Fitting a nanobody to an anti-sigma factor antagonist

A protein surface that mixes oily side chains with acidic ones poses a chemical problem: a binder has to cover the first without stripping water from the second and leaving them unpartnered. The site here, a patch of helices and loops on an anti-sigma factor antagonist from Eubacteriales, is such a surface. The binder is a 126-residue nanobody. Nothing here is measured, and every structure and outcome comes from computation.

The target sequence: MLDINMKENGKELTVELKGELNVGTSPELEQALKGKLEEVDKLIFDLSGLEYISSAGLRVLLFSHQTVSKNGTMIIRNLTDEVKDIFEVTGFSDAMNIE

The starting nanobody: EVQLQASGGGLVQAGGSLRLSCAASGRTSSIYAMAWFRQAPGKEREFVTAIDWSSGTTSYTDSVKGRFTISRDNAKNTVYLEMNSLKPEDTAVYYCATVSEEYSDSSGDPVLKVYWGQGTQVTVSS

Predicted structure:
Amino acid sequence: MLDINMKENGKELTVELKGELNVGTSPELEQALKGKLEEVDKLIFDLSGLEYISSAGLRVLLFSHQTVSKNGTMIIRNLTDEVKDIFEVTGFSDAMNIE
Amino acid sequence: EVQLQASGGGLVQAGGSLRLSCAASGRTSSIYAMAWFRQAPGKEREFVTAIDWSSGTTSYTDSVKGRFTISRDNAKNTVYLEMNSLKPEDTAVYYCATVSEEYSDSSGDPVLKVYWGQGTQVTVSS
């Protein structure tokens, strides 16, 4: 189960995720982001509610970063300890702006 | 599900070298990456280095670049850390960690999980 809450403020998009970001739920996030990433200066993922992530989930975040980086920046906030460790061990932290 | 056994720590003089190893056992077929972290007394655990299990791509924290080398042996499910030009500031308990992708008991979908070894003490005297 993944709950996606999106908040738009001008050219800033905040995406709050709760639950699991995996092969089953990643398409829901992709669909919610469709058409929105090309027009923002700043994309914020608030991951305080993200309990689990899979490699499929990492790919969606990476794609989002690559897309937004053409015209803006992406920031990841509020990682839980386990997801933070996953990002560090996989090398994902080196690719991302994490606050 | 995955057990990690780290070894190779010890006492060494500044400028010296040590080689750590960490062997994974249990359900090792889904190892995604392995890494070394360290924790000095009174400090938070910090990332040292990691290696992607399939590609062999490595990353290092800045303070160890050029001095530490991570390597892997996929057949033995083992990661190594070669530590050269050791400094007193490298004194810490070194932990190996792995990320594996496993089916969740709750959802049945794949999820990434972190497993930690018990750590091995490295002490660098001045």

Residues are numbered sequentially along each chain, without an antibody numbering scheme. Each variant is built on the best design so far, called the template, and compared with it.

What does V99T do in the nanobody's CDR3 loop? Result: predicted affinity is about the same, and the template stays. Valine lies against the target's I86, V89 and T90. Threonine, similar in shape but carrying a hydroxyl, keeps V89 and T90 and lets go of I86 at no evident cost.

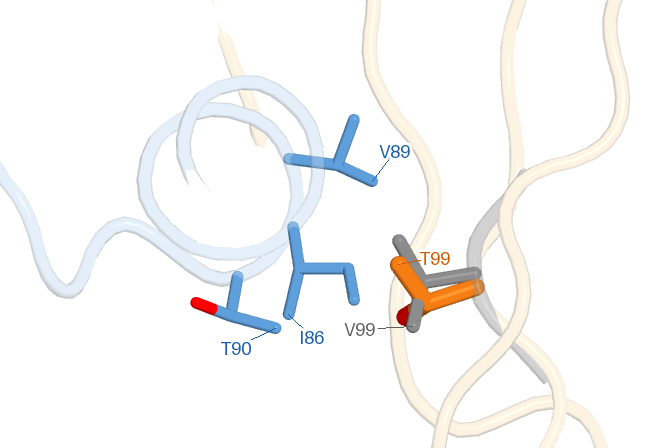
V99T beside the target's I86, V89 and T90, with the old side chain gray, the new one orange and target residues blue. Throughout, dashed lines are the polar contacts of just the one model drawn; the text goes by what most predictions agree on, which may be fewer bonds.

How does L112S, further along CDR3, fare? Result: it ranks worse. Leucine nestles among the target's I53, S54, L58 and I86, while its backbone hydrogen-bonds to that of I53. Serine keeps this bond and adds another to I53, but of the packing only I86 survives. The extra polar contact apparently cannot replace the buried hydrocarbon.

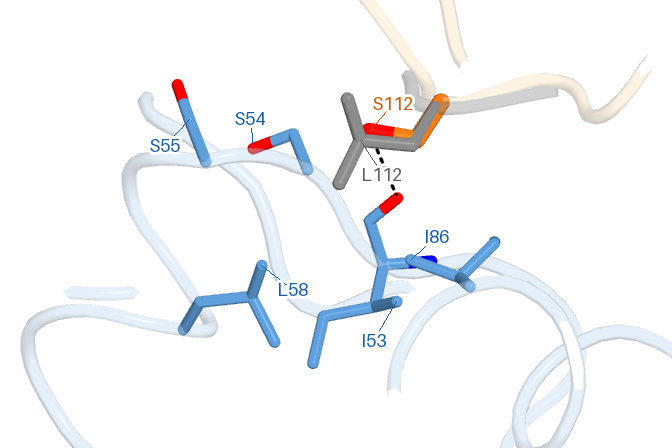
L112S with the target's I53, S54, L58 and I86.

What about V114T, near the end of CDR3? Result: the ranking hardly moves, and valine stays. Packing against the target's D85 and I86 gives way to a backbone hydrogen bond with its E82, seemingly an even trade.

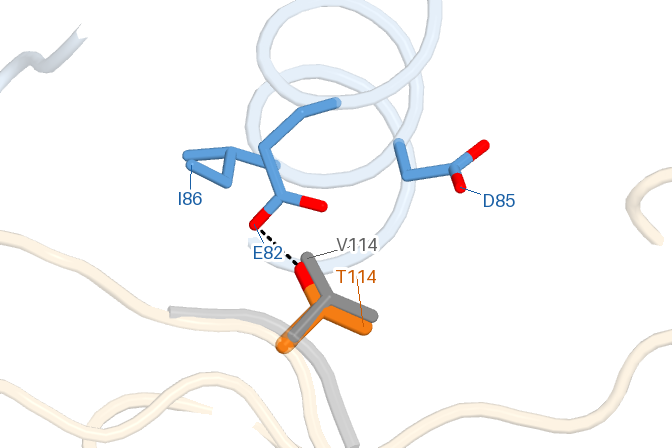
V114T with the target's E82, D85 and I86.

What happens with E101P in CDR3? Result: the calculation has no real preference, so the template is unchanged. Glutamate hydrogen-bonds to both the side chain and backbone of the target's S55. Proline makes no lasting contact, and the binder's S107 also loses its bond to the target's E20. The glutamate's bonds are evidently dispensable in this variant.

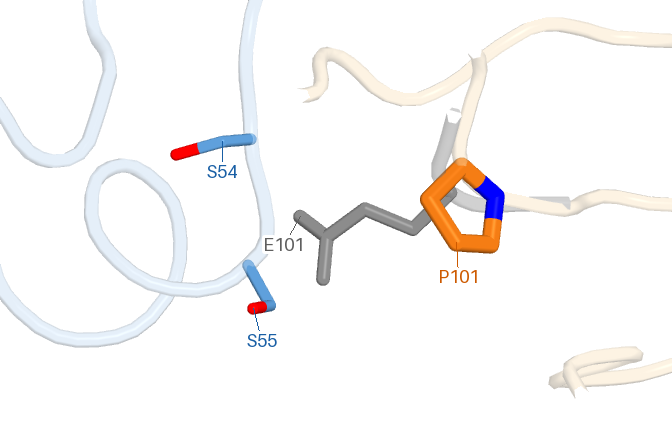
E101P near the target's S54 and S55.

And E101Q, which swaps the acid for an amide? Result: predicted affinity decreases. Glutamine fails to hold the target's S55, and the binder's L112 slips off the target's L58. Since proline also gives up S55, those lost bonds alone cannot explain the drop.

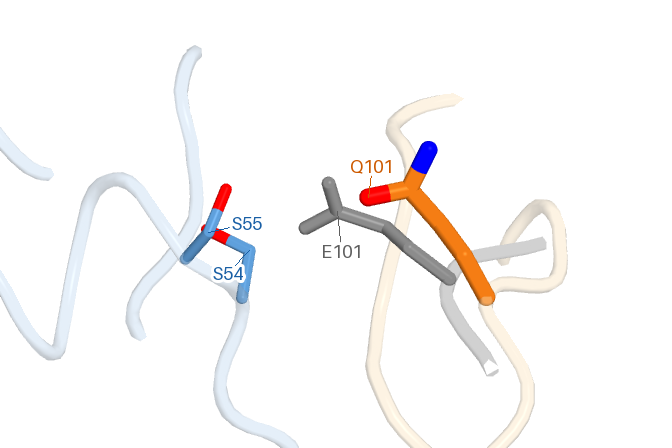
E101Q near the target's S54 and S55.

What does Y32K do in CDR1? Result: predicted affinity increases, and this becomes the template. Tyrosine rests on the target's S55 and T90, whereas lysine only grazes S55. The contacts do not account for the gain. A positive charge may suit this acidic target, but no salt bridge appears.

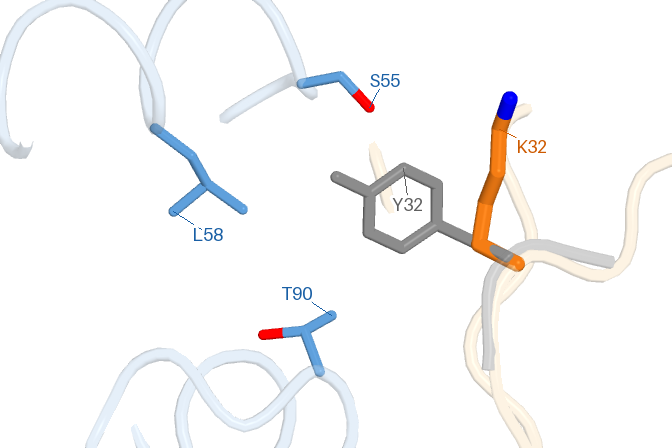
Y32K with the target's S55, L58 and T90.

How does S59N in CDR2 compare? Result: it ranks level with the template and is not kept. Serine just brushes the target's D94, while asparagine hydrogen-bonds to the backbone of its E88. Contacts shift elsewhere too, with the binder's F47 reaching the target's V89 as the binder's A33 leaves it. The gains and losses seem to cancel.

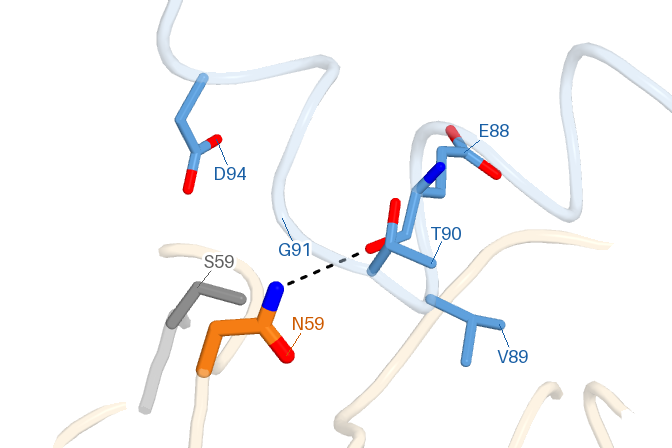
S59N with the target's E88, V89 and D94.

What comes of the CDR3 pair S107N/V114Q? Result: this is expected to be a much weaker binder. Asparagine gives up serine's hydrogen bond to the target's E20, and glutamine stays on the target's D85 but leaves I86. Either substitution, or both, could be responsible.

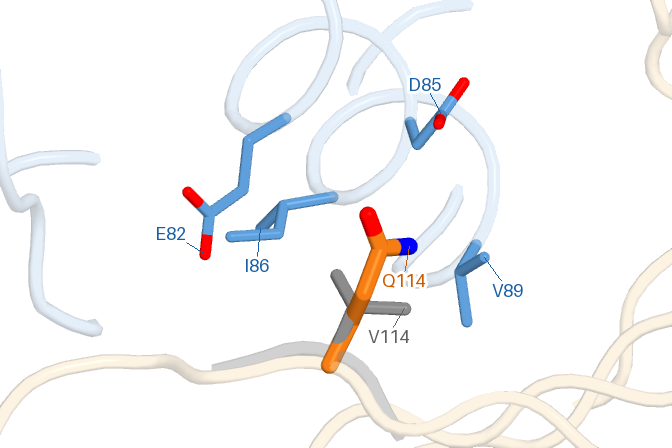
V114Q, one of the pair, with the target's E82, D85 and I86.

What is the effect of A35I in CDR1? Result: the variant is far less likely to bind, by the model. Alanine sits directly against the target's V89, and with isoleucine the complex can no longer be placed reliably. The likely reason is that a branched side chain takes up space V89 needs.

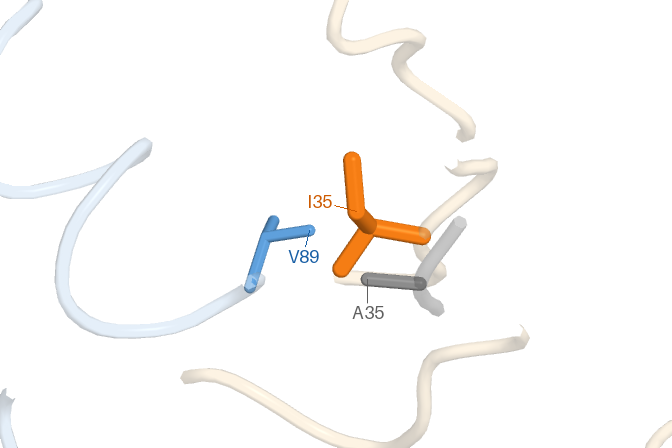
A35I beside the target's V89.

How does V114R fare beside the target's acidic helix? Result: it is strongly disfavored by the calculation. Arginine lies along the target's E82 and D85 and forms a salt bridge with D85, while valine's contact with I86 disappears. The bridge may not repay the cost of confining a long, well-hydrated side chain.

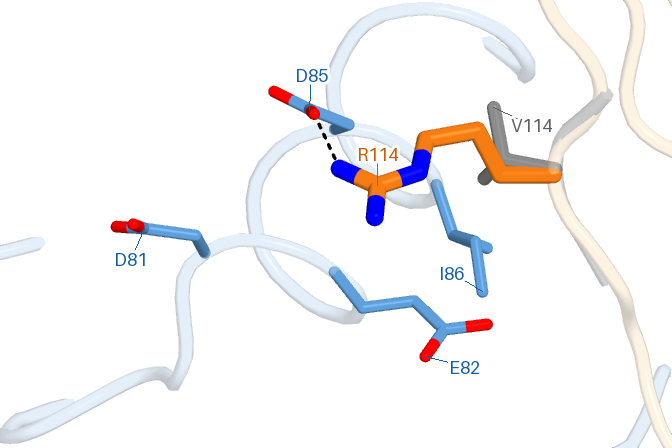
V114R with the target's D81, E82, D85 and I86.

And V114K at the same position? Result: predicted affinity decreases sharply. Lysine forms salt bridges with the target's E82 and D85, but I86 is again lost, and the binder's W116 comes off D85. Threonine leaves I86 without penalty, so the trouble is more plausibly length combined with charge.

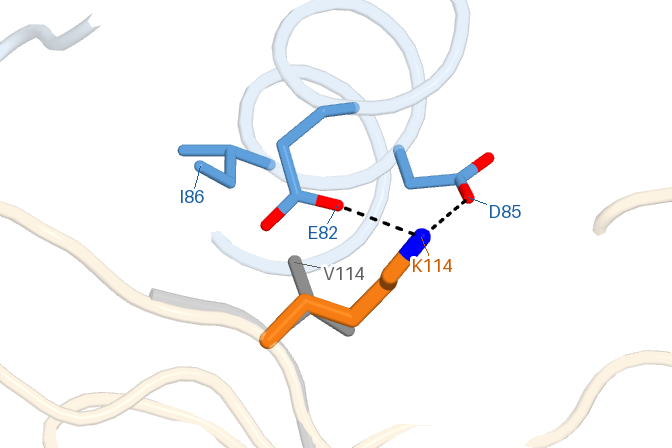
V114K with the target's E82, D85 and I86.

What does A50V do in CDR2? Result: it ranks far worse. Although larger than alanine, valine scarcely meets the target's V89. The binder's A33, F47 and V99 also lose the target's V89, E88 and I86, respectively. The added bulk seems to prop the surfaces apart.

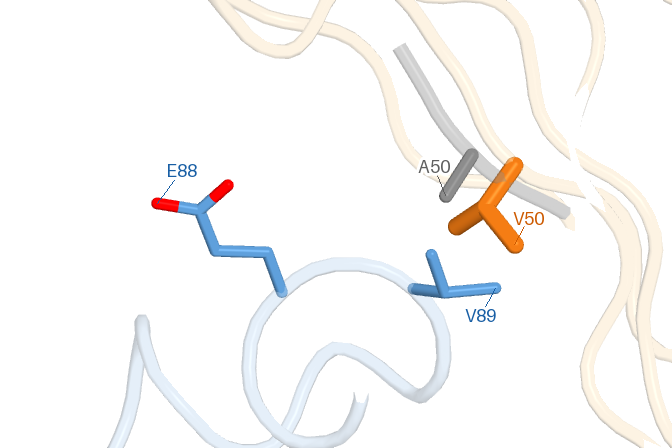
A50V with the target's E88 and V89.

How does E101L compare? Result: the model finds binding much less likely. Leucine's side chain cannot make glutamate's hydrogen bonds to the target's S55, and no dependable arrangement of the complex emerges, so there are no new contacts to interpret.

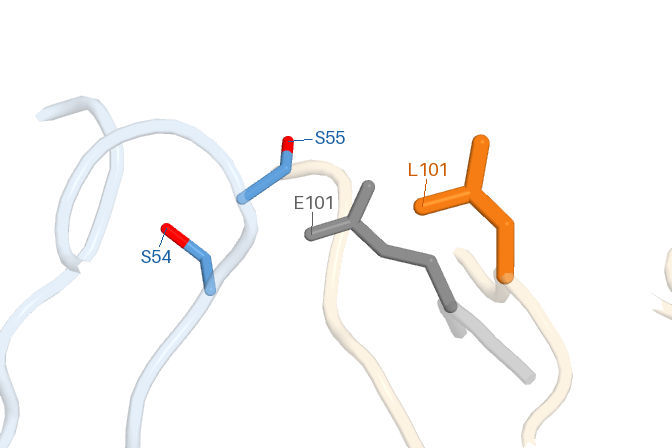
E101L near the target's S54 and S55.

What about E101D, which shortens the acid by one carbon? Result: a much weaker binder is expected. Aspartate has no stable contact with the target, perhaps falling short of S55. Charge alone is clearly insufficient, but the contacts leave open why proline is tolerated when glutamine, leucine and aspartate are not.

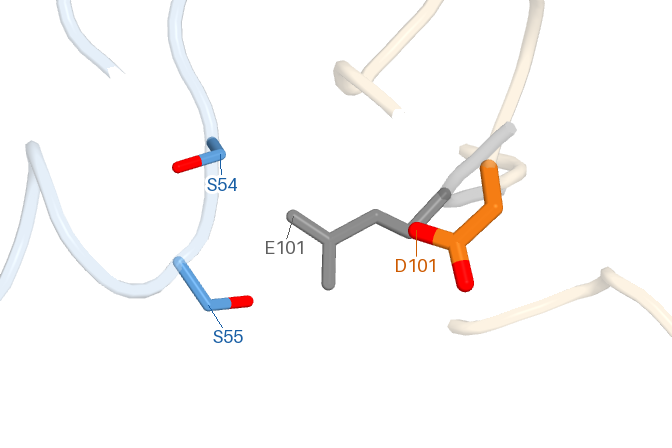
E101D near the target's S54 and S55.

What follows from S107H in CDR3? Result: the calculation strongly disfavors it. Serine hydrogen-bonds to the target's E20, and with histidine the model cannot settle on a binding mode. A ring may be too bulky here. That would fit the poor showing of the pair containing S107N, though it remains an inference.

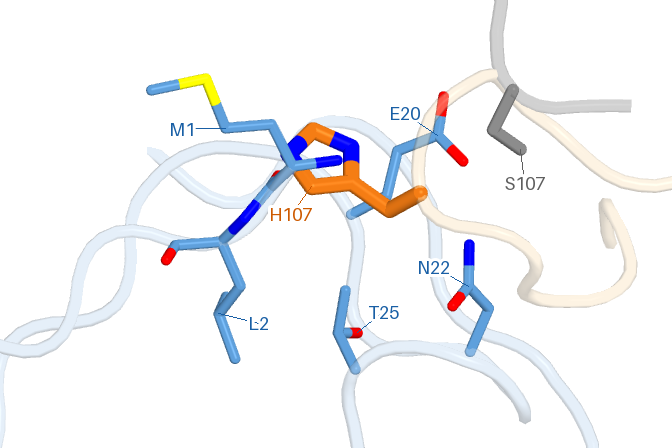
S107H, laid onto the earlier design's pose, with the target's E20, N22 and T25.

How does T98W, at the base of CDR3, fare? Result: predicted affinity decreases. Threonine only skims the target's V89, and tryptophan finds no consistent partner on the target. The contacts say little, although the large ring might disturb the loop's footing.

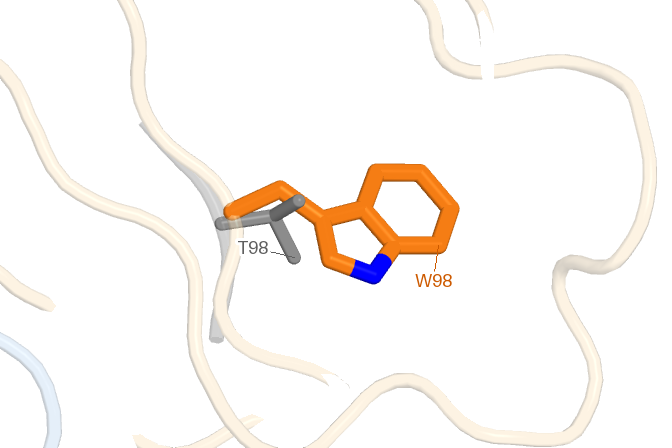
T98W, with no target residue close enough to be drawn.

What does S104N do in CDR3? Result: it ranks better and joins Y32K in the template. Asparagine keeps serine's hydrogen bond to the target's E20. The binder's S106 loses its own bond to E20, but the binder's V111 now leans on that residue and its E101 packs against the target's S55. The benefit may come from a better-seated loop.

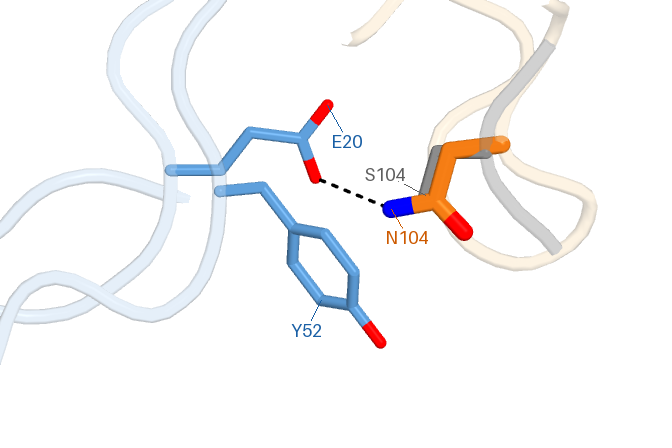
S104N with the target's E20 and Y52.

What comes of D109F/V114L, both in CDR3? Result: the pair is expected to give a stronger binder, and both substitutions are carried forward. Phenylalanine covers the target's N22 and V23, as aspartate does, and extends to G24. Leucine stays on the target's D85 and exchanges I86 for E82. The binder's F37 and N104 also pick up the target's D85 and Y52, respectively. Broader nonpolar coverage could help, as could removing a negative charge, but neither substitution can be credited alone.

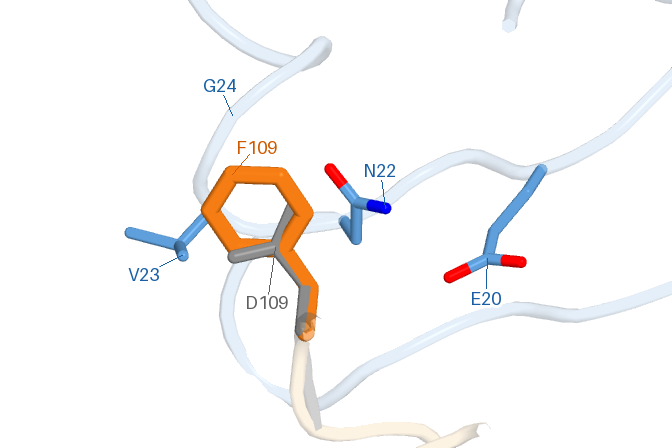
D109F, one of the pair, with the target's N22, V23 and G24.

What is the effect of L112F? Result: predicted affinity is essentially unchanged, and leucine stays. Phenylalanine preserves the backbone bond to the target's I53 and all of leucine's packing, and also reaches the target's S55 and T90. Together with the serine variant, this suggests that the pocket needs hydrophobic filling but gains little from extra size.

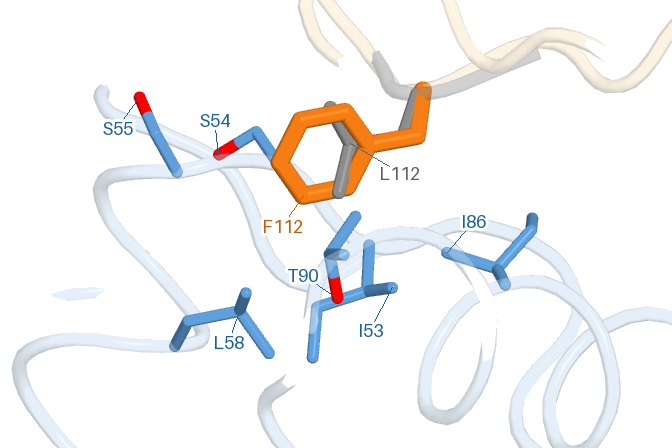
L112F with the target's I53, S55, L58, I86 and T90.

The best design overall is Y32K/S104N/D109F/V114L, which ranks far better than the start and has a confidently predicted interface.

Its sequence: EVQLQASGGGLVQAGGSLRLSCAASGRTSSIKAMAWFRQAPGKEREFVTAIDWSSGTTSYTDSVKGRFTISRDNAKNTVYLEMNSLKPEDTAVYYCATVSEEYNDSSGFPVLKLYWGQGTQVTVSS

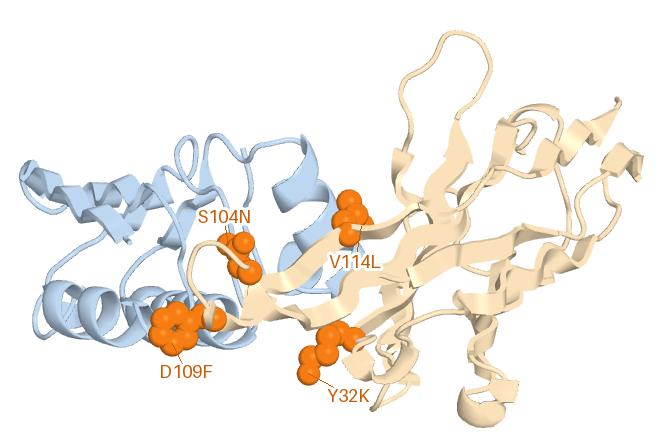
The whole final complex, with the target pale blue, the binder pale orange and side chains that differ from the start as orange spheres.

The predictions favor a close fit around two hydrophobic features of this target. Its V89 is cradled by the binder's A33, A35, F37, A50 and V99, where 35 and 50 do best as alanine and 99 accepts valine or threonine. The pocket formed by the target's I53, L58 and I86 wants leucine or phenylalanine at binder position 112, alongside the backbone bond to I53.

Around that core, the calculation favors asparagine at binder position 104 and serine at 107 facing the target's E20, and glutamate at 101 facing its S55, with proline the only tolerated replacement tried. Lysine is preferred to tyrosine at 32. Phenylalanine at 109, over the target's N22 to G24, and leucine at 114, against its E82 and D85, are favored as a pair.

The predictions argue against extra bulk at binder positions 35, 50, 98 and 107, against serine at 112, and against lysine or arginine at 114, however inviting the target's nearby acids look.